Stepwise edits to a nanobody directed at the toxin ParE1/3/4

The target is the toxin ParE1/3/4 from Alphaproteobacteria, with the sequence: MKLRYSRGALADLEEIFSYIARDNPRAAARLVERIERVSSLIADQPYIGMVTRNARVRRFPIGNYLIVYEIDVDEVIIQYVRHGARRRPWEGER

The starting nanobody (VHH), numbered sequentially along its chain, is: QVQLVETGGGLVQAGGSLRLSCAASGNTGYILLMGWFRQAPGKQRELVAAITSGGRAVYADSVKGRFTISRDNTKGSVYLQMNSLKPEDTAVYYCAALAFDASTKFQFYWGRGTQVTVSS

Folding the sequences together gives this model.
């Protein structure tokens, strides 16, 4: 299926990178590249993610983060990338 | 592929100023975050400043108040105004970008670096 990133997902990627890159720029780059690779896999196999109460929305874990995505007619839309254990760390305490 | 080319480095006396520029070229689809990193001899590369596509900037504590990052989204360019330079700011400064290439995959790109030397 086609892969698309929402504006919210793009903003999440920028904030995640900025947060990690302050201490470990190589780890930040590797994580963002891994998120892209997994997003491409999701586009090829959209139903591999965990179901949610919304039938069109699924979640897929990457380390401490969750990719939240929507399956539409002909595309997968990456809606958010969120911290799985707490609120978004780039918005609060480090 | 995306190519990042830095300009504006050089030698300057302590208390002086420099302005770094970086232009993205090549098969750029959409450029998300742009930023500047630096590496002094024997040290690890560290973030100096980054700016999102929406214009929100973050800074390392060591440069806050002295350096200003800005970007021109129409040119795919990012700038670092460095004021009140100290000898501790001596490093190779690298431009960086998180960007989509023409294949609709995103990845992180590094420039070649430009030397900044601050003499006492």
């Amino acid at each position: 299926m086609k892969l698309r990133y929402s504006r919210g997902a793009l903003a999440d990627l920028e904030e995640i990178f900025s947060y990690i890159a302050r201490d470990n720029p190589r780890a930040a780059a590797r994580l963002v590249e891994r998120i892209e690779r997994v997003s491409s896999l999701i586009a090829d196999q959209p139903y591999i993610g965990m179901v949610t109460r919304n039938a069109r929305v699924r979640r897929f874990p990457i380390g401490n983060y969750l990719i939240v995505y929507e399956i539409d007619v002909d595309e997968v839309i990456i809606q958010y990338v969120r911290h799985g254990a707490r609120r978004r760390p780039w918005e609060g305490e480090r | 592929q995306v190519q990042l080319v830095e300009t504006g480095g050089g030698l300057v006396q302590a208390g002086g100023s420099l302005r770094l520029s970086c232009a993205a070229s090549g098969n750029t689809g959409y450029i998300l975050l742009m930023g500047w990193f630096r590496q002094a001899p024997g040290k690890q590369r560290e973030l100096v400043a980054a700016i999102t596509s929406g214009g929100r900037a973050v800074y390392a504590d060591s440069v806050k108040g002295r350096f200003t990052i800005s970007r021109d989204n129409t040119k795919g360019s990012v700038y670092l105004q460095m004021n009140s330079l100290k000898p501790e700011d001596t490093a190779v400064y690298y431009c960086a970008a998180l960007a989509f290439d023409a294949s609709t995959k995103f990845q992180f790109y590094w420039g070649r670096g430009t030397q900044v030397t601050v003499s006492s």

All structures and binding outcomes described here are computational predictions, not measurements.

Step 1 is F106Y, in CDR3, and against the starting design as baseline it is predicted to bind more weakly. Binder Phe106 rests against target Tyr5, Leu13, Val32 and Glu36, a largely nonpolar patch. With tyrosine the complex cannot be modelled reliably, so the new contacts are unknown. The added hydroxyl may be hard to accommodate among these side chains. Phe106 stays.

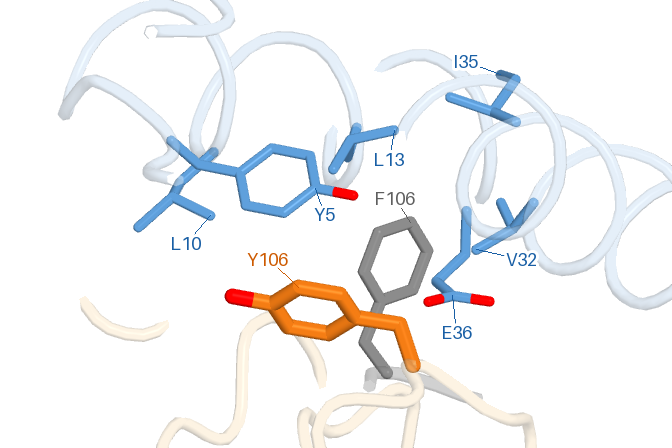
F106Y, with the variant laid onto the earlier design's pose near target Tyr5, Leu13, Val32 and Glu36; the old side chain is gray, the new one orange and target residues blue. Each close-up shows one of several predicted models, with close polar atoms joined by dashes; the text goes by what most predictions agree on, which may be fewer bonds.

Step 2 is F106L, which is predicted to make the binder superior to the baseline. Leucine keeps the contacts with target Val32 and Glu36 and gives up those with Tyr5 and Leu13, while binder Tyr30 now reaches target Leu10. The shorter reach suggests that a smaller, flexible hydrophobic side chain fits here more comfortably than a rigid ring. F106L enters the baseline.

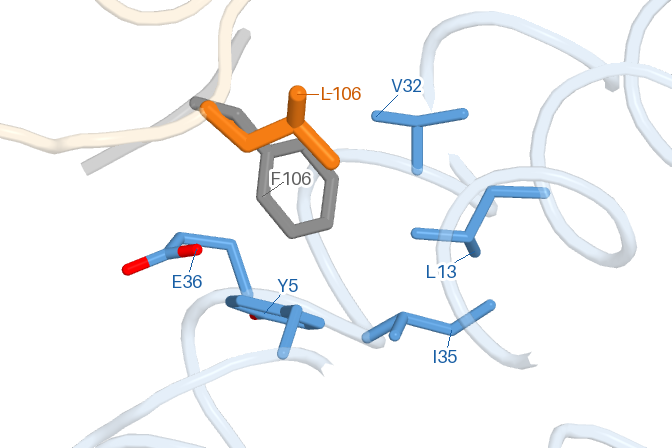
F106L with target Tyr5, Leu13, Val32, Ile35 and Glu36.

In step 3, the binder carrying Y30V shows no clear change in predicted affinity compared with the baseline. Tyr30, in CDR1, lies against target Leu10, whereas valine makes no persistent contact with the target. That newly acquired contact therefore seems dispensable, and is unlikely to account for the gain in step 2. Tyr30 is retained.

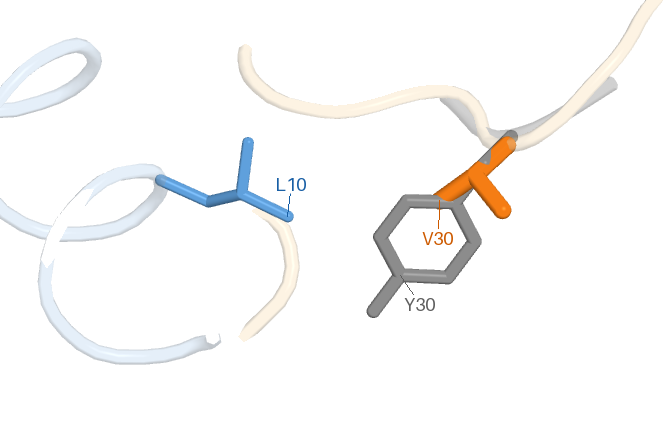
Y30V with target Leu10.

Step 4 sets L33P against the baseline, and predicted binding is weaker. Binder Leu33, in CDR1, forms a backbone hydrogen bond to target Glu14 and lays its side chain against Phe17 and Ser18. The proline variant yields no dependable model of the complex. Proline lacks the amide hydrogen that a carboxylate could accept and also constrains the backbone, and either could be responsible. The edit is dropped.

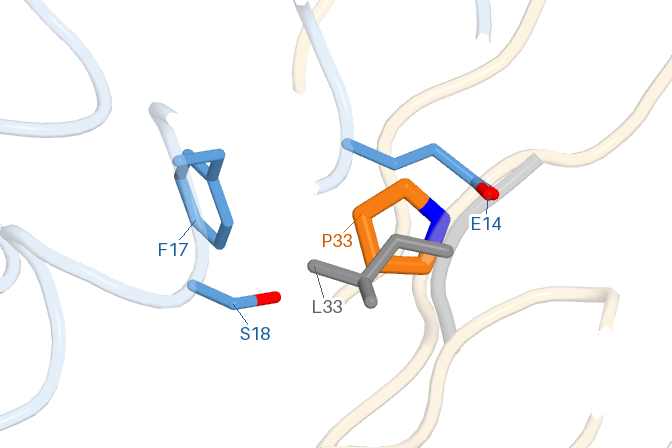
L33P with target Glu14, Phe17 and Ser18.

In step 5, T52N is expected to make the binder inferior to the baseline. Thr52, in CDR2, sits against target Glu14, and asparagine replaces that contact with a hydrogen bond. However, Glu14 loses its bonds to the backbone of binder Leu33 and to the backbone and side chain of Ser53. The new bond apparently comes at the expense of a better existing arrangement, so Thr52 stays.

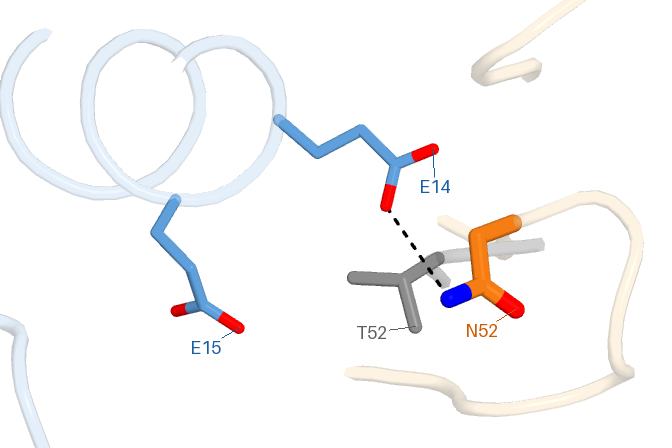
T52N with target Glu14 and Glu15.

In step 6, the binder carrying L33R shows a large loss of predicted affinity relative to the baseline. Leucine's contacts are again with target Glu14, Phe17 and Ser18, and the arginine variant cannot be placed on the target with any certainty. Although a positive charge near Glu14 might look attractive, so long and charged a side chain probably finds no room beside Phe17. Leu33 is kept.

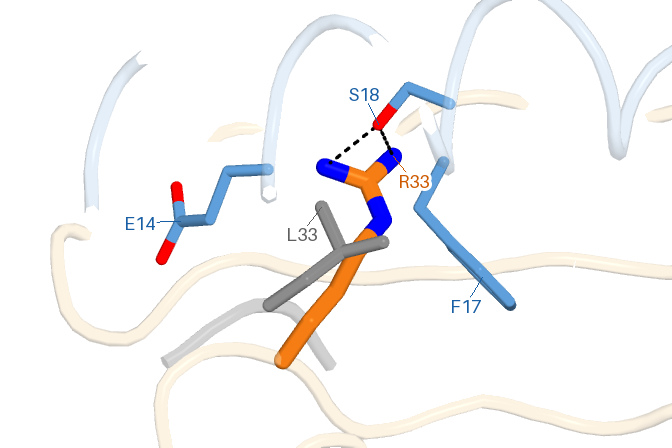
L33R with target Glu14, Phe17 and Ser18.

Step 7 compares Q107G with the baseline, and predicted binding is much stronger. Gln107, in CDR3, has no lasting contact with the target, and glycine only grazes target Val32. The changes lie around it: binder Leu98 and Leu106 both gain contact with target Leu13, and Phe108 with Ala29. Removing the side chain and freeing the backbone plausibly lets the loop settle closer to the target helices. Q107G is carried forward.

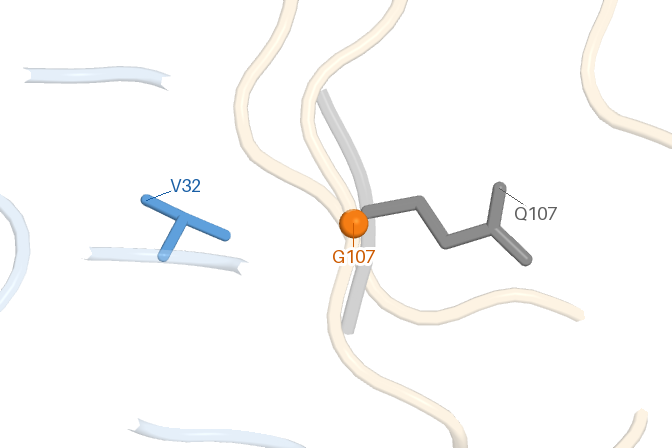
Q107G with target Val32.

In step 8, L106I is predicted to make the binder far inferior to the baseline. Leu106 now contacts target Leu13, Val32 and Glu36, with a backbone hydrogen bond to Glu36. Isoleucine keeps that bond but exchanges the other contacts for Tyr5. Binder Leu98 also loses target Leu13, and Leu33 loses Ser18. Since the two residues are isomers, shape is the likely cause, with branching next to the backbone spoiling the fit. Leu106 remains.

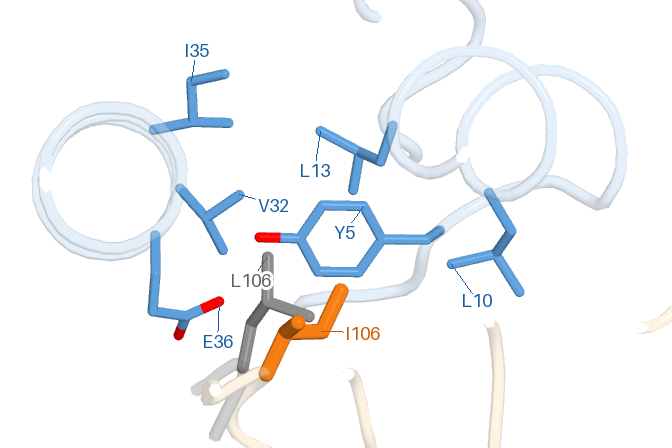
L106I with target Tyr5, Leu10, Leu13, Val32, Ile35 and Glu36.

In step 9, the binder carrying F108V shows a gain in predicted affinity over the baseline. Valine at this CDR3 position touches the same target residues as phenylalanine: Phe17, Ala29 and Val32. Elsewhere, binder Phe37 gains contact with Phe17, Leu33 and Leu98 gain contact with Glu14, and Leu33 lets go of Ser18. The smaller side chain seems to cover the patch while allowing its neighbours to close in. F108V joins the baseline.

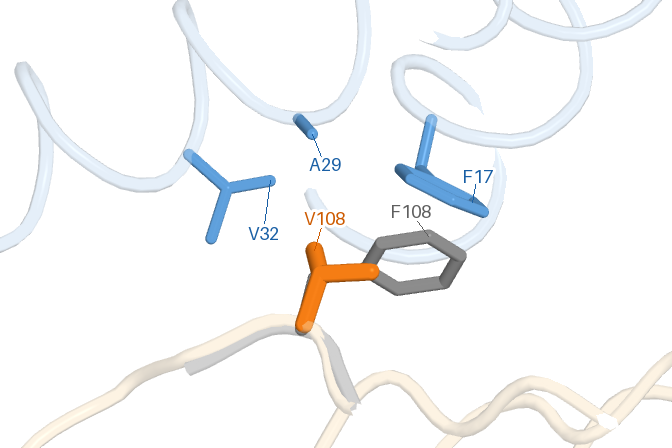
F108V with target Phe17, Ala29 and Val32.

Step 10 tests G55L against the baseline, and predicted binding is equivalent. Neither residue at this CDR2 position engages the target consistently. The variant lacks the backbone hydrogen bond from binder Leu33 to target Glu14 and the contact of Leu98 with Glu14, yet these losses carry no evident cost. Gly55 is retained.

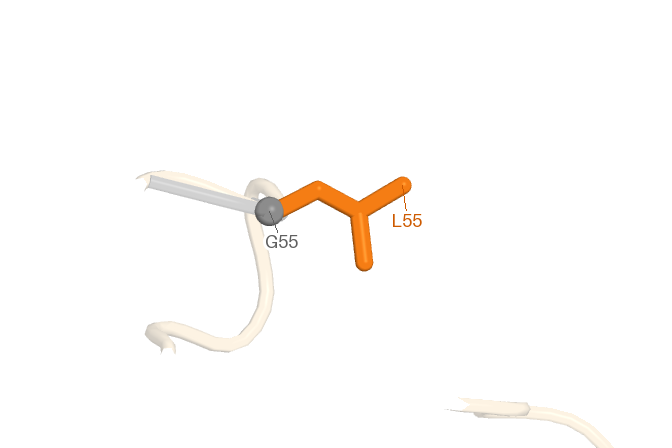
G55L, with no target residue close enough to be drawn.

In step 11, R56K is expected to leave the binder on par with the baseline. Arg56, in CDR2, forms a salt bridge with target Glu15 in the starting design, but has no stable partner on the target in the baseline. Lysine has none either, so a neutral result is understandable for an exchange that preserves the charge. Arg56 stays.

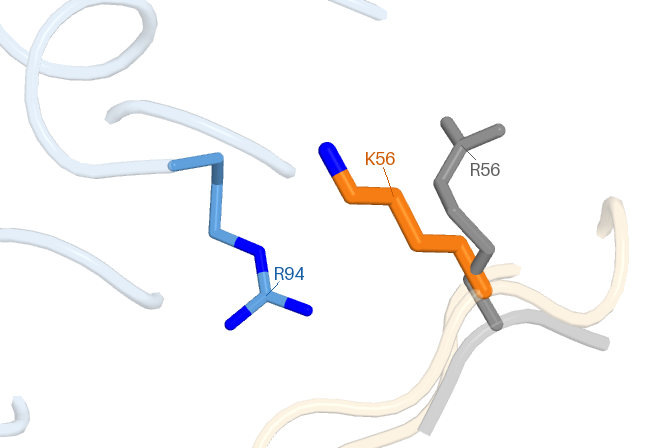
R56K with target Arg94.

In step 12, the binder carrying L33T shows essentially the same predicted affinity as the baseline. Threonine keeps the backbone hydrogen bond to target Glu14 and trades leucine's contacts with Glu14 and Phe17 for a side-chain hydrogen bond to Glu14. Phe17 gains binder Leu98 as a neighbour and loses Phe37. The polar gain may offset the nonpolar loss, and unlike proline or arginine, threonine offers both modest size and a free backbone amide. Leu33 remains in the baseline.

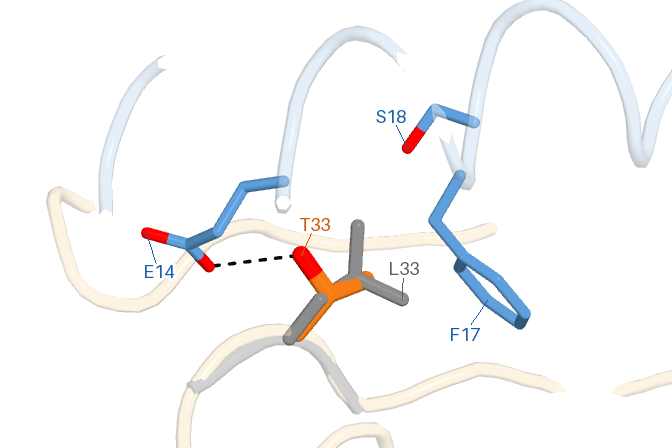
L33T with target Glu14, Phe17 and Ser18.

Step 13 sets L98Y against the baseline, and predicted binding is much weaker. Binder Leu98, in CDR3, sits between target Leu13, Glu14 and Val32, in the middle of the interface. No trustworthy model of the complex emerges with tyrosine. A bulky ring with a polar tip probably cannot fit in this enclosed space. The edit is not kept.

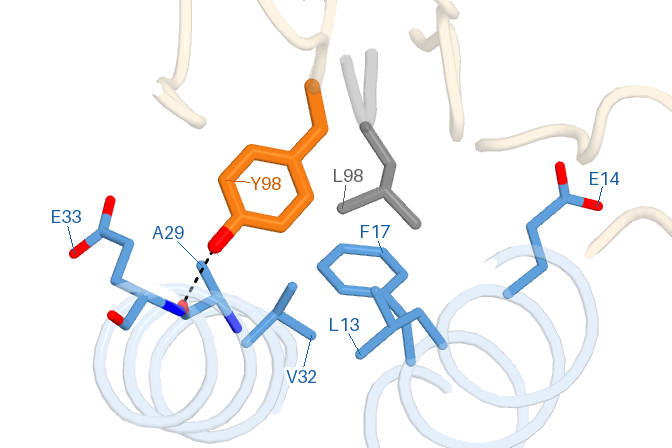
L98Y with target Leu13, Glu14, Phe17, Ala29, Val32 and Glu33.

In step 14, V58I is predicted to put the binder level with the baseline. Val58, in CDR2, does not reliably reach the target, and the extra carbon of isoleucine only brushes target Ser18 and Arg22. Such light contact with polar residues presumably buries too little surface to matter. Val58 is retained.

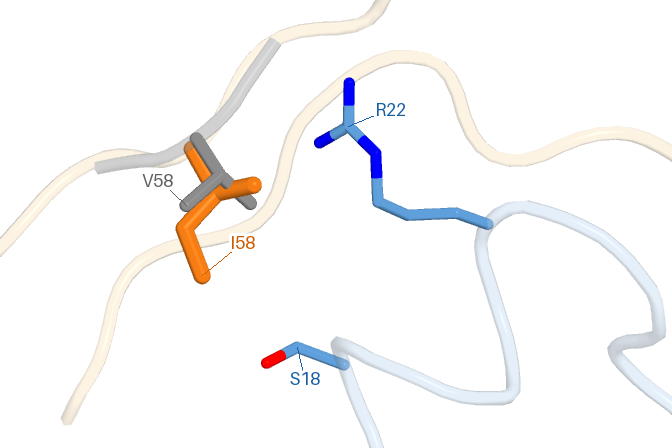
V58I with target Ser18 and Arg22.

In step 15, the binder carrying F100W shows a large drop in predicted affinity from the baseline. Both rings at this CDR3 position lie against target Tyr5 and Leu10. With tryptophan, however, binder Leu106 loses target Leu13 and meets Tyr5 instead, a shift resembling that seen with L106I. The larger ring may push the loop out of its preferred seat. Phe100 stays.

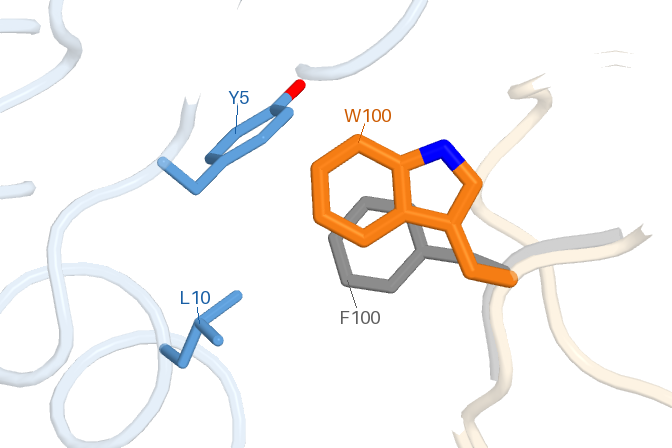
F100W with target Tyr5 and Leu10.

Step 16 compares L106V with the baseline, and predicted binding is weaker. Valine keeps leucine's contacts with target Leu13 and Glu36 but misses Val32, and the distant backbone hydrogen bond from binder Tyr59 to target Arg22 disappears. Like isoleucine, valine branches next to the backbone and loses Val32, which supports a preference for leucine's shape. The contacts do not clearly explain why isoleucine fares worse still. Leu106 is kept.

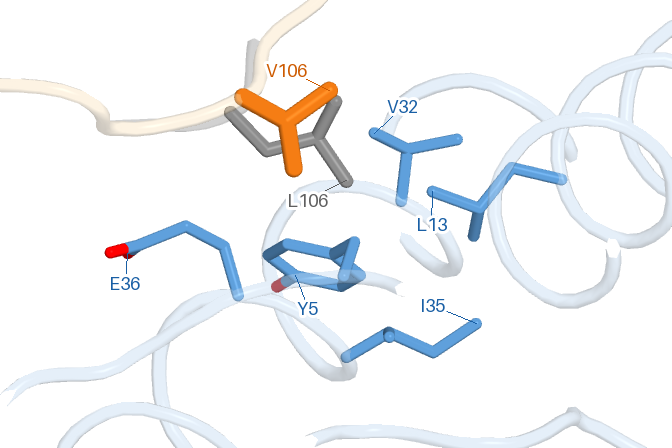
L106V with target Tyr5, Leu13, Val32, Ile35 and Glu36.

In step 17, L32I is expected to make the binder inferior to the baseline. Either residue at this CDR1 position contacts target Leu10 and Glu14. With isoleucine, binder Leu98 gains target Phe17, but the hydrogen bonds from Leu33 and Ser53 to Glu14 are all lost, as with T52N. The altered branching probably shifts the loops enough to disturb these bonds. Leu32 remains.

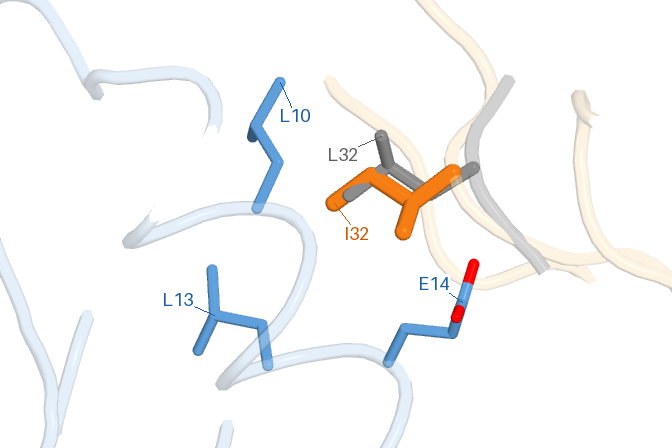
L32I with target Leu10, Leu13 and Glu14.

In step 18, the binder carrying K105H shows no clear change in predicted affinity from the baseline. Lys105, in CDR3, leans on target Glu36 without forming a salt bridge, and histidine does the same. The contact thus appears not to depend on a full positive charge. Lys105 is retained.

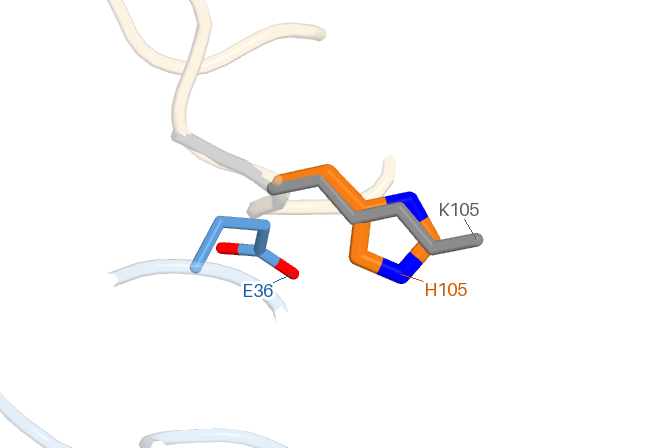
K105H with target Glu36.

The best design overall carries F106L, Q107G and F108V, and is predicted to bind far more strongly than the starting nanobody, with a confidently modelled interface. Its sequence is: QVQLVETGGGLVQAGGSLRLSCAASGNTGYILLMGWFRQAPGKQRELVAAITSGGRAVYADSVKGRFTISRDNTKGSVYLQMNSLKPEDTAVYYCAALAFDASTKLGVYWGRGTQVTVSS

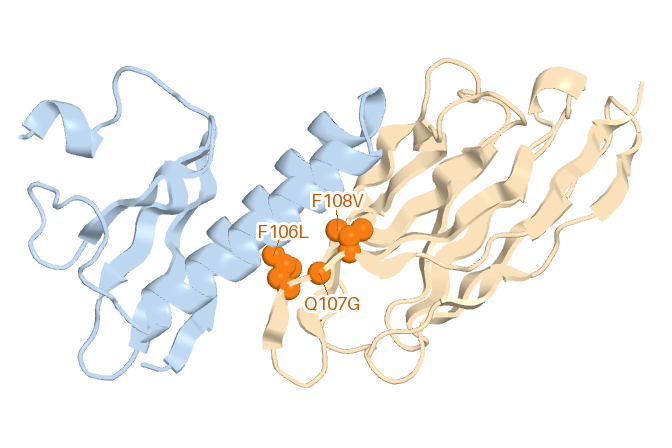
The whole final complex, with the target in pale blue, the binder in pale orange and the side chains that differ from the start as orange spheres.

On the target's nonpolar surface, formed by Tyr5, Leu10, Leu13, Phe17, Ala29 and Val32, the predictions favor a CDR3 with closely fitting hydrophobic side chains. They prefer leucine at binder positions 98 and 106, phenylalanine at 100 and valine at 108, with glycine at 107 apparently letting the loop draw close. Each retained edit makes a side chain smaller, but shape matters too, since isoleucine and valine at 106 both lower predicted affinity. Tyrosine at 98 or 106 and tryptophan at 100 are also disfavored.

Around target Glu14, the predictions favor preserving the hydrogen bonds from binder Ser53 and the backbone of residue 33, flanked by Leu32 and Thr52. Losing the bond from residue 33 alone is tolerated, but both edits that also break the Ser53 bonds weaken predicted binding. Position 33 accepts leucine or threonine, while proline and arginine are best avoided. Further along, binder Phe37 and Leu47 cover target Phe17, Ala21, Arg22 and Pro25, and Arg22 forms a hydrogen bond with the Tyr59 backbone and a salt bridge with Asp61, although no edit tests these binder residues. The edits tried at peripheral positions 30, 55, 56, 58 and 105 make little difference to predicted binding.